Redesigning a minibinder against a Methylobacterium protein

The target is a cobalamin B12-binding domain-containing protein from Methylobacterium.

Target sequence: MGRLQRIMHDLTARFRSEPAPDPHGRSIFLMSCPGETHSFGLSLVERFFRDAGWDVTSAAHEPHSDVIRTASTGWFDVIGVSLGCETLLPALTRTVTELRRASRNPSVRVMVGGPIFLENPDHSALVGADATASDARLALTIAESLLDPRARPC

Starting binder sequence: SSEAEVERAAQDYVTSPAFRSGEDSHISDSDNRGAGFFEFDGVRYNVQARFDPDDYELTLRVRRLPPQ

In silico complex, binder last:
């Protein structure tokens, strides 16, 4: 029995409830692509989403199996994956496919971001993403438009 | 009162055998985190748990899910 399982079994910890930022609000899982060594900017994106009232879960430098498990045991409206290295594009493609399969939300939207998508925007369609974003501020706008078409200006 | 009832149901769930053995849950000792899905009063929820070893405190965040 692991440490956290022992704590829960023995009922020895105190509980604290963290209020949801918005009771019927939106959730996002922000992650770096497995194998990626750079995650600068992910913390800024997290901050923008939290400031906008989103429920944010984040994972930097976690293995593929761990990020898939997070997608299958949480509920996310959007999953955002960052990638800086073009050689990881095949790994990102597999990760996007498996995130969609594992997601408990059948309507999940997947966004990708990072410098390689600025240089070649066609990469986002090739990996099977629903959208790409070039910076943290734009990421929030795009995520909101993916979930609510009426939020987009015409 | 309904919010307090859901919070208690989440606490009961995360201390239950269903959460520990869970097909719908996961516990990570390396990250001090757990997550899972439960039902209370006909509504589905997702709970995320984070253990703070410094305060010896388990923080729960509970999210109501849309109907299937």
């Amino acid at each position: 029995m692991g440490r956290l399982q022992r704590i829960m079994h023995d009922l020895t910890a105190r509980f604290r409830s963290e209020p949801a930022p918005d009771p019927h609000g939106r959730s996002i899982f922000l992650m770096s692509c497995p194998g990626e060594t750079h995650s600068f900017g992910l913390s800024l994106v997290e901050r923008f989403f939290r400031d906008a009232g989103w429920d944010v879960t984040s994972a930097a430098h976690e293995p593929h199996s761990d990020v898939i498990r997070t997608a299958s045991t949480g509920w996310f409206d959007v999953i955002g994956v960052s990638l800086g290295c073009e050689t990881l594009l095949p790994a990102l493609t597999r990760t996007v496919t498996e995130l969609r399969r594992a997601s408990r939300n059948p309507s999940v939207r997947v966004m990708v971001g990072g410098p390689i998508f600025l240089e070649n925007p066609d990469h986002s369609a090739l990996v099977g993403a629903d959208a790409t974003a070039s910076d943290a501020r734009l990421a929030l706008t795009i995520a909101e438009s993916l979930l609510d078409p009426r939020a987009r200006p015409c | 009162s309904s919010e307090a009832e859901v919070e208690r149901a989440a606490q009961d769930y995360v201390t239950s055998p269903a959460f520990r053995s869970g097909e719908d849950s996961h516990i990570s000792d390396s990250d001090n985190r757990g997550a899972g899905f439960f039902e209370f009063d006909g509504v589905r929820y997702n709970v995320q748990a984070r253990f703070d070893p410094d305060d010896y405190e388990l923080t729960l965040r509970v999210r109501r899910l849309p109907p299937q």

Every structure and every effect on binding described here is predicted by computation rather than measured.

The first candidate swaps the binder's phenylalanine 37 to methionine. On strand 2, Phe37 rests against the target's Thr73, Gly74, Trp75 and Arg104. Predicted affinity falls, and the starting sequence remains the working design. The model cannot place the variant reliably, perhaps because a flexible chain replaces a flat ring poorly.

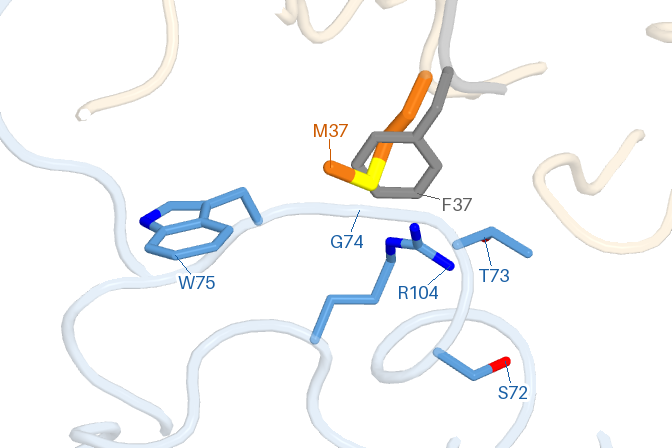
Phenylalanine 37 to methionine, with the old side chain gray, the new one orange, and target residues including Thr73, Trp75 and Arg104 blue. Only one of the repeated predictions is pictured each time, with dashes for its possible hydrogen bonds; a bond that most other predictions lack is treated as absent in the text.

At the same site, the next swap is phenylalanine 37 to tryptophan. This candidate is predicted to bind much more weakly and is dropped. No dependable complex emerges. Since tryptophan is also aromatic, the site probably selects for size and shape.

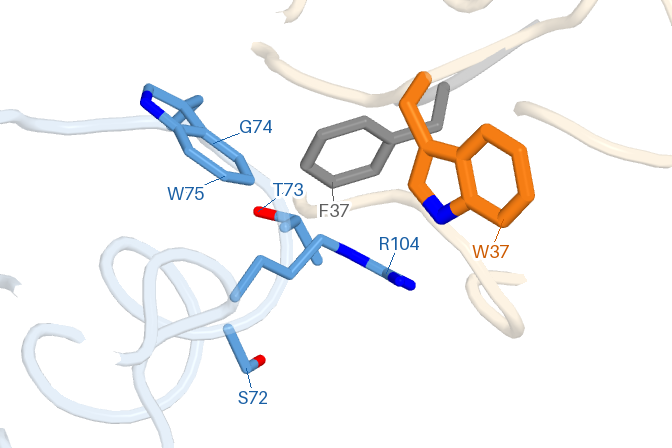
Phenylalanine 37 to tryptophan, beside target Thr73, Gly74, Trp75 and Arg104.

Also on strand 2, arginine 33 to methionine replaces a residue that forms a salt bridge with target Glu62. The candidate scores below the working design, so Arg33 stays. Its binding geometry is uncertain, but loss of the charge pair is a plausible cause.

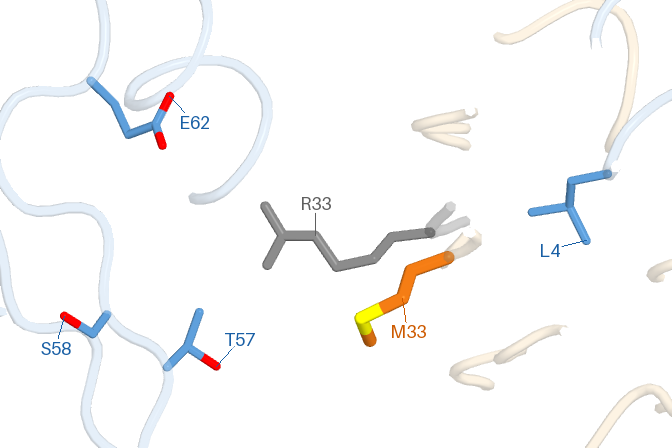
Arginine 33 to methionine, with target Leu4, Thr57, Ser58 and Glu62.

Another candidate combines phenylalanine 19 to methionine, leucine 58 to tyrosine and leucine 65 to tyrosine. Phe19, in helix 2, touches target Met8; Leu58, on strand 4, touches target Met8 and Phe15; and Leu65, in a loop, touches target Trp75. Predicted affinity falls sharply, and the swaps are discarded. They may disturb hydrophobic packing, but there is no trustworthy structure, and none can be blamed alone.

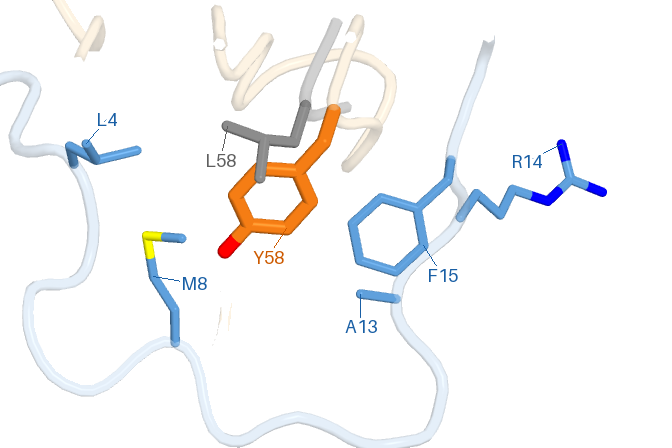
Leucine 58 to tyrosine, with target Met8, Arg14 and Phe15.

Next come aspartate 24 to proline, aspartate 29 to leucine and leucine 60 to glutamate. In the binder's loops, Asp24 pairs with target Arg104, and Asp29 hydrogen bonds to the backbone of target Arg3 and Leu4. Leu60, on strand 4, lies against target Phe15. By the model, this candidate is far less likely to bind, and it is set aside. Its placement is unresolved, though removing polar partners and putting charge beside a ring could both be costly.

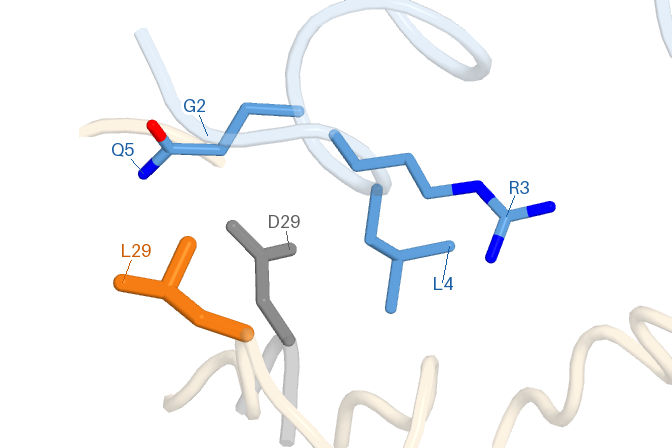
Aspartate 29 to leucine, overlaid on the earlier design's pose near target Gly2, Arg3 and Leu4.

Aspartate 31 to arginine alters a binder loop residue lying near the similarly charged target Glu62. Predicted affinity rises greatly, and the swap enters the working design. Arg31 forms salt bridges with target Glu62 and Asp66, apparently turning repulsion into attraction.

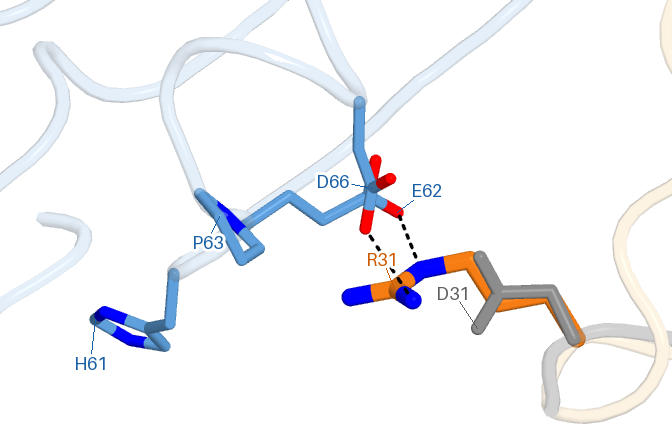
Aspartate 31 to arginine, beside target Glu62 and Asp66.

On strand 2, alanine 35 to phenylalanine enlarges a side chain that touches only target Thr73. The candidate is predicted to bind more tightly and becomes the working design. The ring reaches target Thr57, Thr70, Gly74 and Phe76 as well as Thr73. Filling this space seems to outweigh losses elsewhere, including the salt bridge from binder Arg63 to target Asp55.

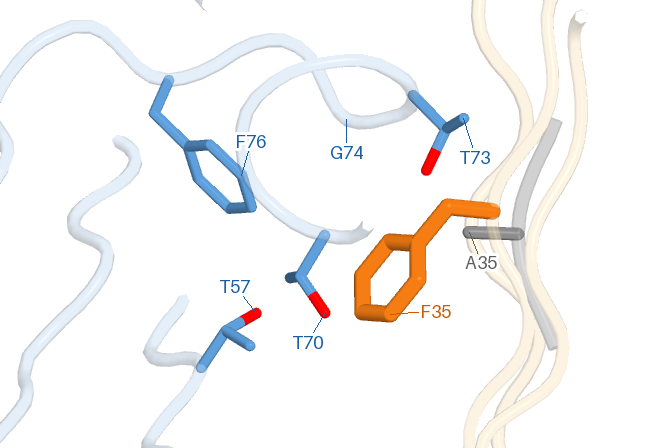
Alanine 35 to phenylalanine, among target Thr57, Thr70, Thr73, Gly74 and Phe76.

Arginine 31 to asparagine revisits the loop, where Arg31 now rests against target Glu62. Predicted affinity is essentially unchanged, and arginine is retained. Asn31 hydrogen bonds to the same glutamate. That a neutral residue serves about as well suggests the earlier gain came largely from removing aspartate's negative charge.

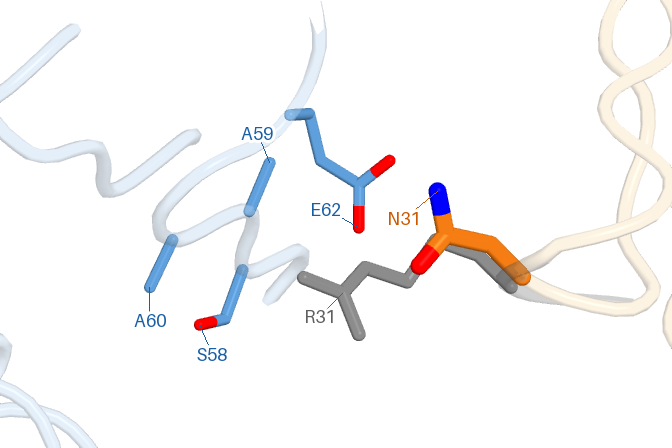
Arginine 31 to asparagine, near target Ser58, Ala59 and Glu62.

In helix 1, glutamine 11 to glutamate adds charge to a residue touching target Phe15. The candidate scores about level with the working design and is not adopted. Glu11 keeps the contact, which probably depends on the shape these side chains share.

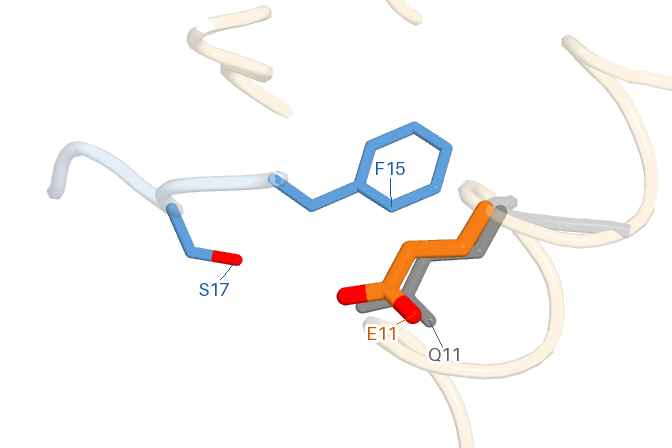
Glutamine 11 to glutamate, with target Phe15 and Ser17.

The following candidate joins phenylalanine 35 to asparagine, phenylalanine 37 to leucine and arginine 63 to glutamine. The two rings cover the target surface around Thr73, while Arg63, on strand 4, contacts target Ser27 and Trp75 and pairs with Asp77. Predicted affinity falls steeply, and the working design stands. The binder shifts: Asn35 hydrogen bonds to the target backbone, Leu37 only grazes target Arg104, and Gln63 keeps just the Trp75 contact. Lost ring packing and lost salt bridges may both contribute.

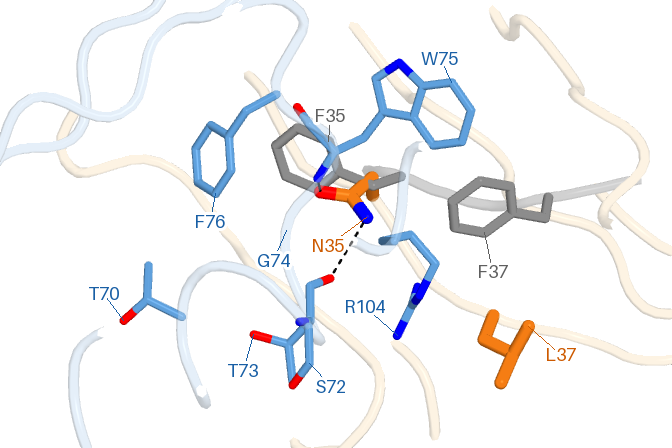
Phenylalanine 35 to asparagine and phenylalanine 37 to leucine, around target Thr73, Trp75 and Arg104.

Isoleucine 27 to histidine changes a strand 1 residue nestled against target Leu4 and Gln5. The candidate is predicted to bind far more weakly, so Ile27 stays. His27 still meets Gln5 but loses Leu4, and binder Ser30 and Arg31 lose contacts with target Glu62. A polar ring is likely a poor partner for the target's leucine.

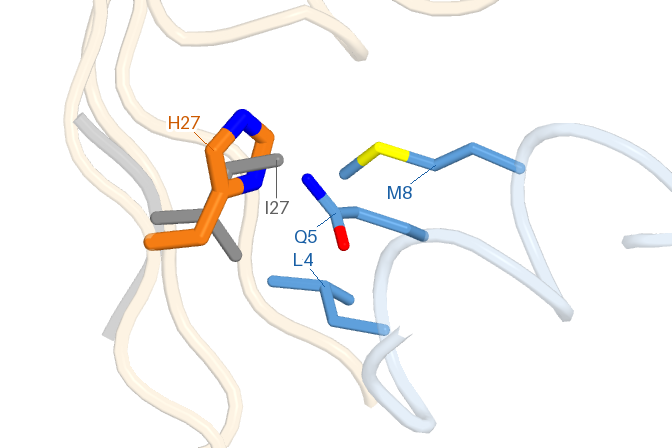
Isoleucine 27 to histidine, beside target Leu4, Gln5 and Met8.

Histidine 26 to phenylalanine, glycine 34 to alanine and glutamine 48 to lysine are tried together. His26, on strand 1, contacts target Arg69 and Thr73 and hydrogen bonds to Asp66. Gly34, on strand 2, brushes target Leu4, while Gln48, on strand 3, scarcely reaches target Asp55, Thr57, Trp75 and Phe76. The candidate scores above the working design, and all three swaps carry forward. Phe26 keeps histidine's neighbors without the hydrogen bond, and Ala34 grazes target Met8. Lys48 forms a salt bridge with target Asp55, bonds to the Trp75 backbone and lies against Phe76. These lysine contacts could explain the gain, but no candidate isolates them.

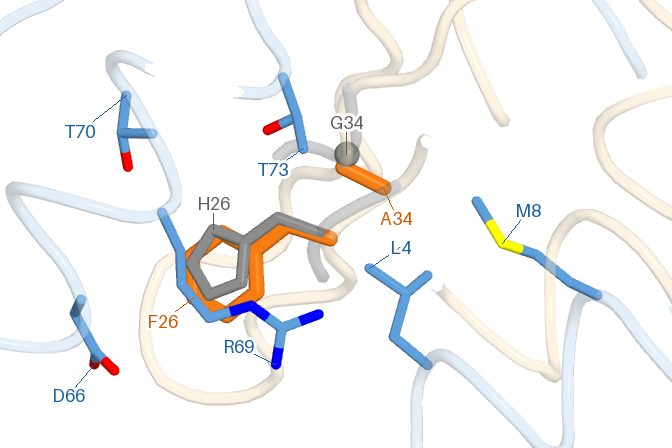
Histidine 26 to phenylalanine and glycine 34 to alanine, with target Leu4, Met8, Asp66, Arg69 and Thr73.

Serine 25 to glutamine lengthens a strand 1 residue whose backbone hydrogen bonds to target Arg69. Binding becomes much less likely, by the model, and serine is kept. Gln25 only skims target Gln5, binder Phe26 leaves target Asp66 and Arg69 for Leu4 and Met8, and binder Asp24 loses its salt bridge. The longer side chain may force this segment to rearrange.

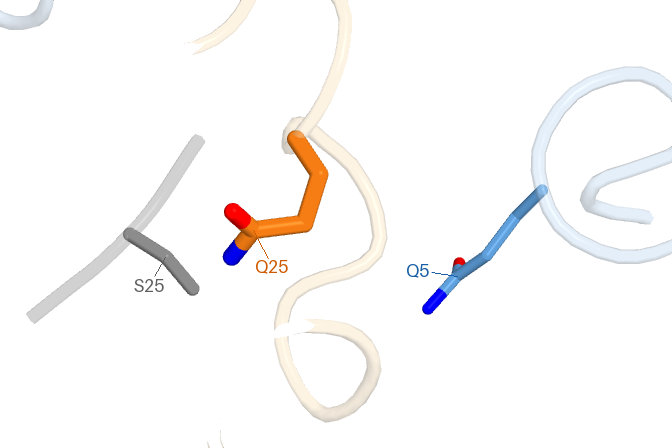
Serine 25 to glutamine near target Gln5, with the old binder overlaid on the new pose.

Serine 25 to aspartate is then combined with isoleucine 27 to valine and leucine 58 to isoleucine. On the target, the serine meets Arg69, the isoleucine Leu4 and Gln5, and the leucine Met8 and Phe15. The candidate scores far below the working design and is dropped. Asp25 pairs with target Arg69, but the binder shifts and Val27 has no lasting contact. Ile58 preserves the backbone bonds to target Arg14 and Arg16 while trading Met8 for Leu11. Disrupted packing along the target's first helix may outweigh the new salt bridge.

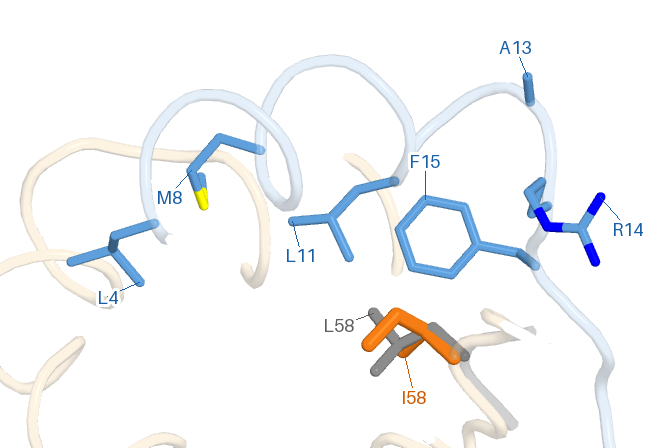
Leucine 58 to isoleucine, with target Met8, Leu11, Arg14 and Phe15.

Another combination is aspartate 24 to glutamate, phenylalanine 26 to tyrosine and lysine 48 to proline. Asp24 and Lys48 pair with target Arg104 and Asp55, respectively, and Phe26 touches target Asp66, Arg69 and Thr73. Predicted affinity falls a long way, and none is kept. Glu24 holds its salt bridge, Tyr26 loses target Asp66, and Pro48 hardly reaches target Asp55. Proline removes lysine's interactions and generally suits strands poorly, making it a likely but unproven cause.

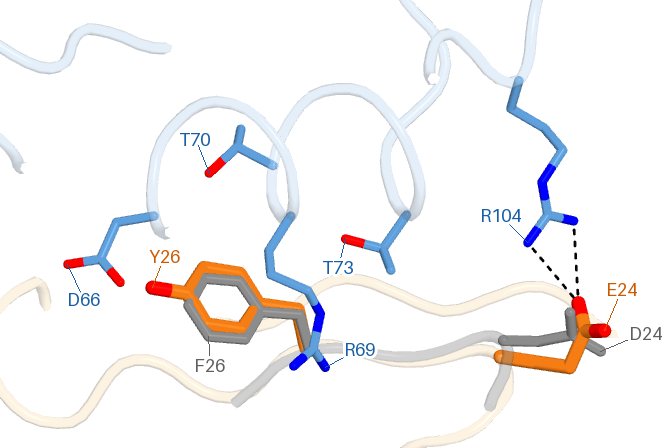
Phenylalanine 26 to tyrosine and aspartate 24 to glutamate, near target Asp66, Arg69, Thr73 and Arg104.

On strand 4, tyrosine 56 to tryptophan replaces a residue that hydrogen bonds to target Thr12, touches Ala13 and pairs with the Arg14 backbone. Predicted affinity holds about steady, so Tyr56 remains. Trp56 keeps the backbone pairing, bonds to the backbone of target Thr12 and reaches Ile7. Either ring appears to fit.

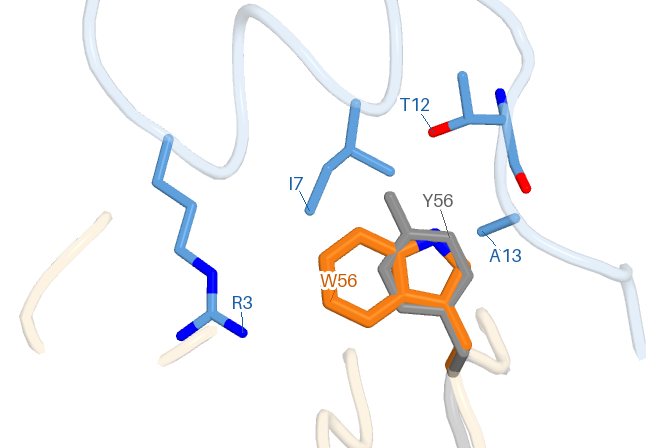
Tyrosine 56 to tryptophan, with target Arg3, Ile7, Thr12 and Ala13.

The best design overall carries histidine 26 to phenylalanine, aspartate 31 to arginine, glycine 34 to alanine, alanine 35 to phenylalanine and glutamine 48 to lysine. It is predicted to bind far more tightly than the start, with a confidently modelled interface.

Final binder sequence: SSEAEVERAAQDYVTSPAFRSGEDSFISDSRNRAFGFFEFDGVRYNVKARFDPDDYELTLRVRRLPPQ

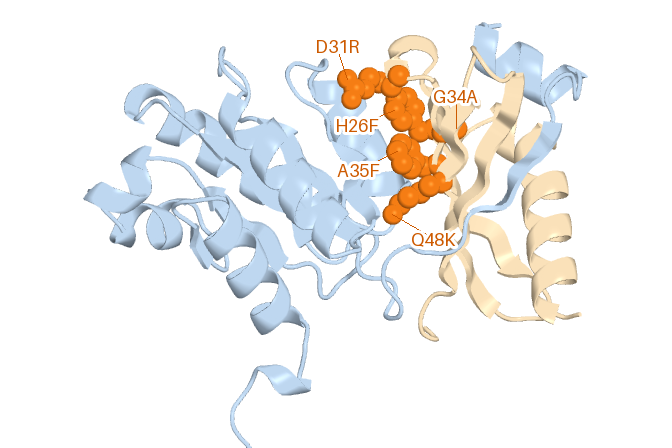
The final complex, with the target pale blue, the binder pale orange and side chains that differ from the start as orange spheres.

The predictions favor a binder that pairs strand 4 with the target backbone from Arg14 to Glu18 and covers two surfaces. Around target Thr73 and Trp75, they favor phenylalanine at binder positions 35 and 37. Along target Leu4, Met8 and Phe15, they favor hydrophobic side chains: binder Ile27 and, judging only from combined swaps, Phe19, Leu58 and Leu60. Near target Glu62, they favor binder Arg33 and a positive or neutral polar residue at 31. Binder Phe26 and Lys48 belong to a favorable combination, while Asp24, Asp29 and Arg63 supply polar contacts never tested singly. The changes to avoid in the binder are negative charge at 31, methionine at 33, methionine or tryptophan at 37, histidine at 27, glutamine in place of the small Ser25 and, less certainly, proline at 48.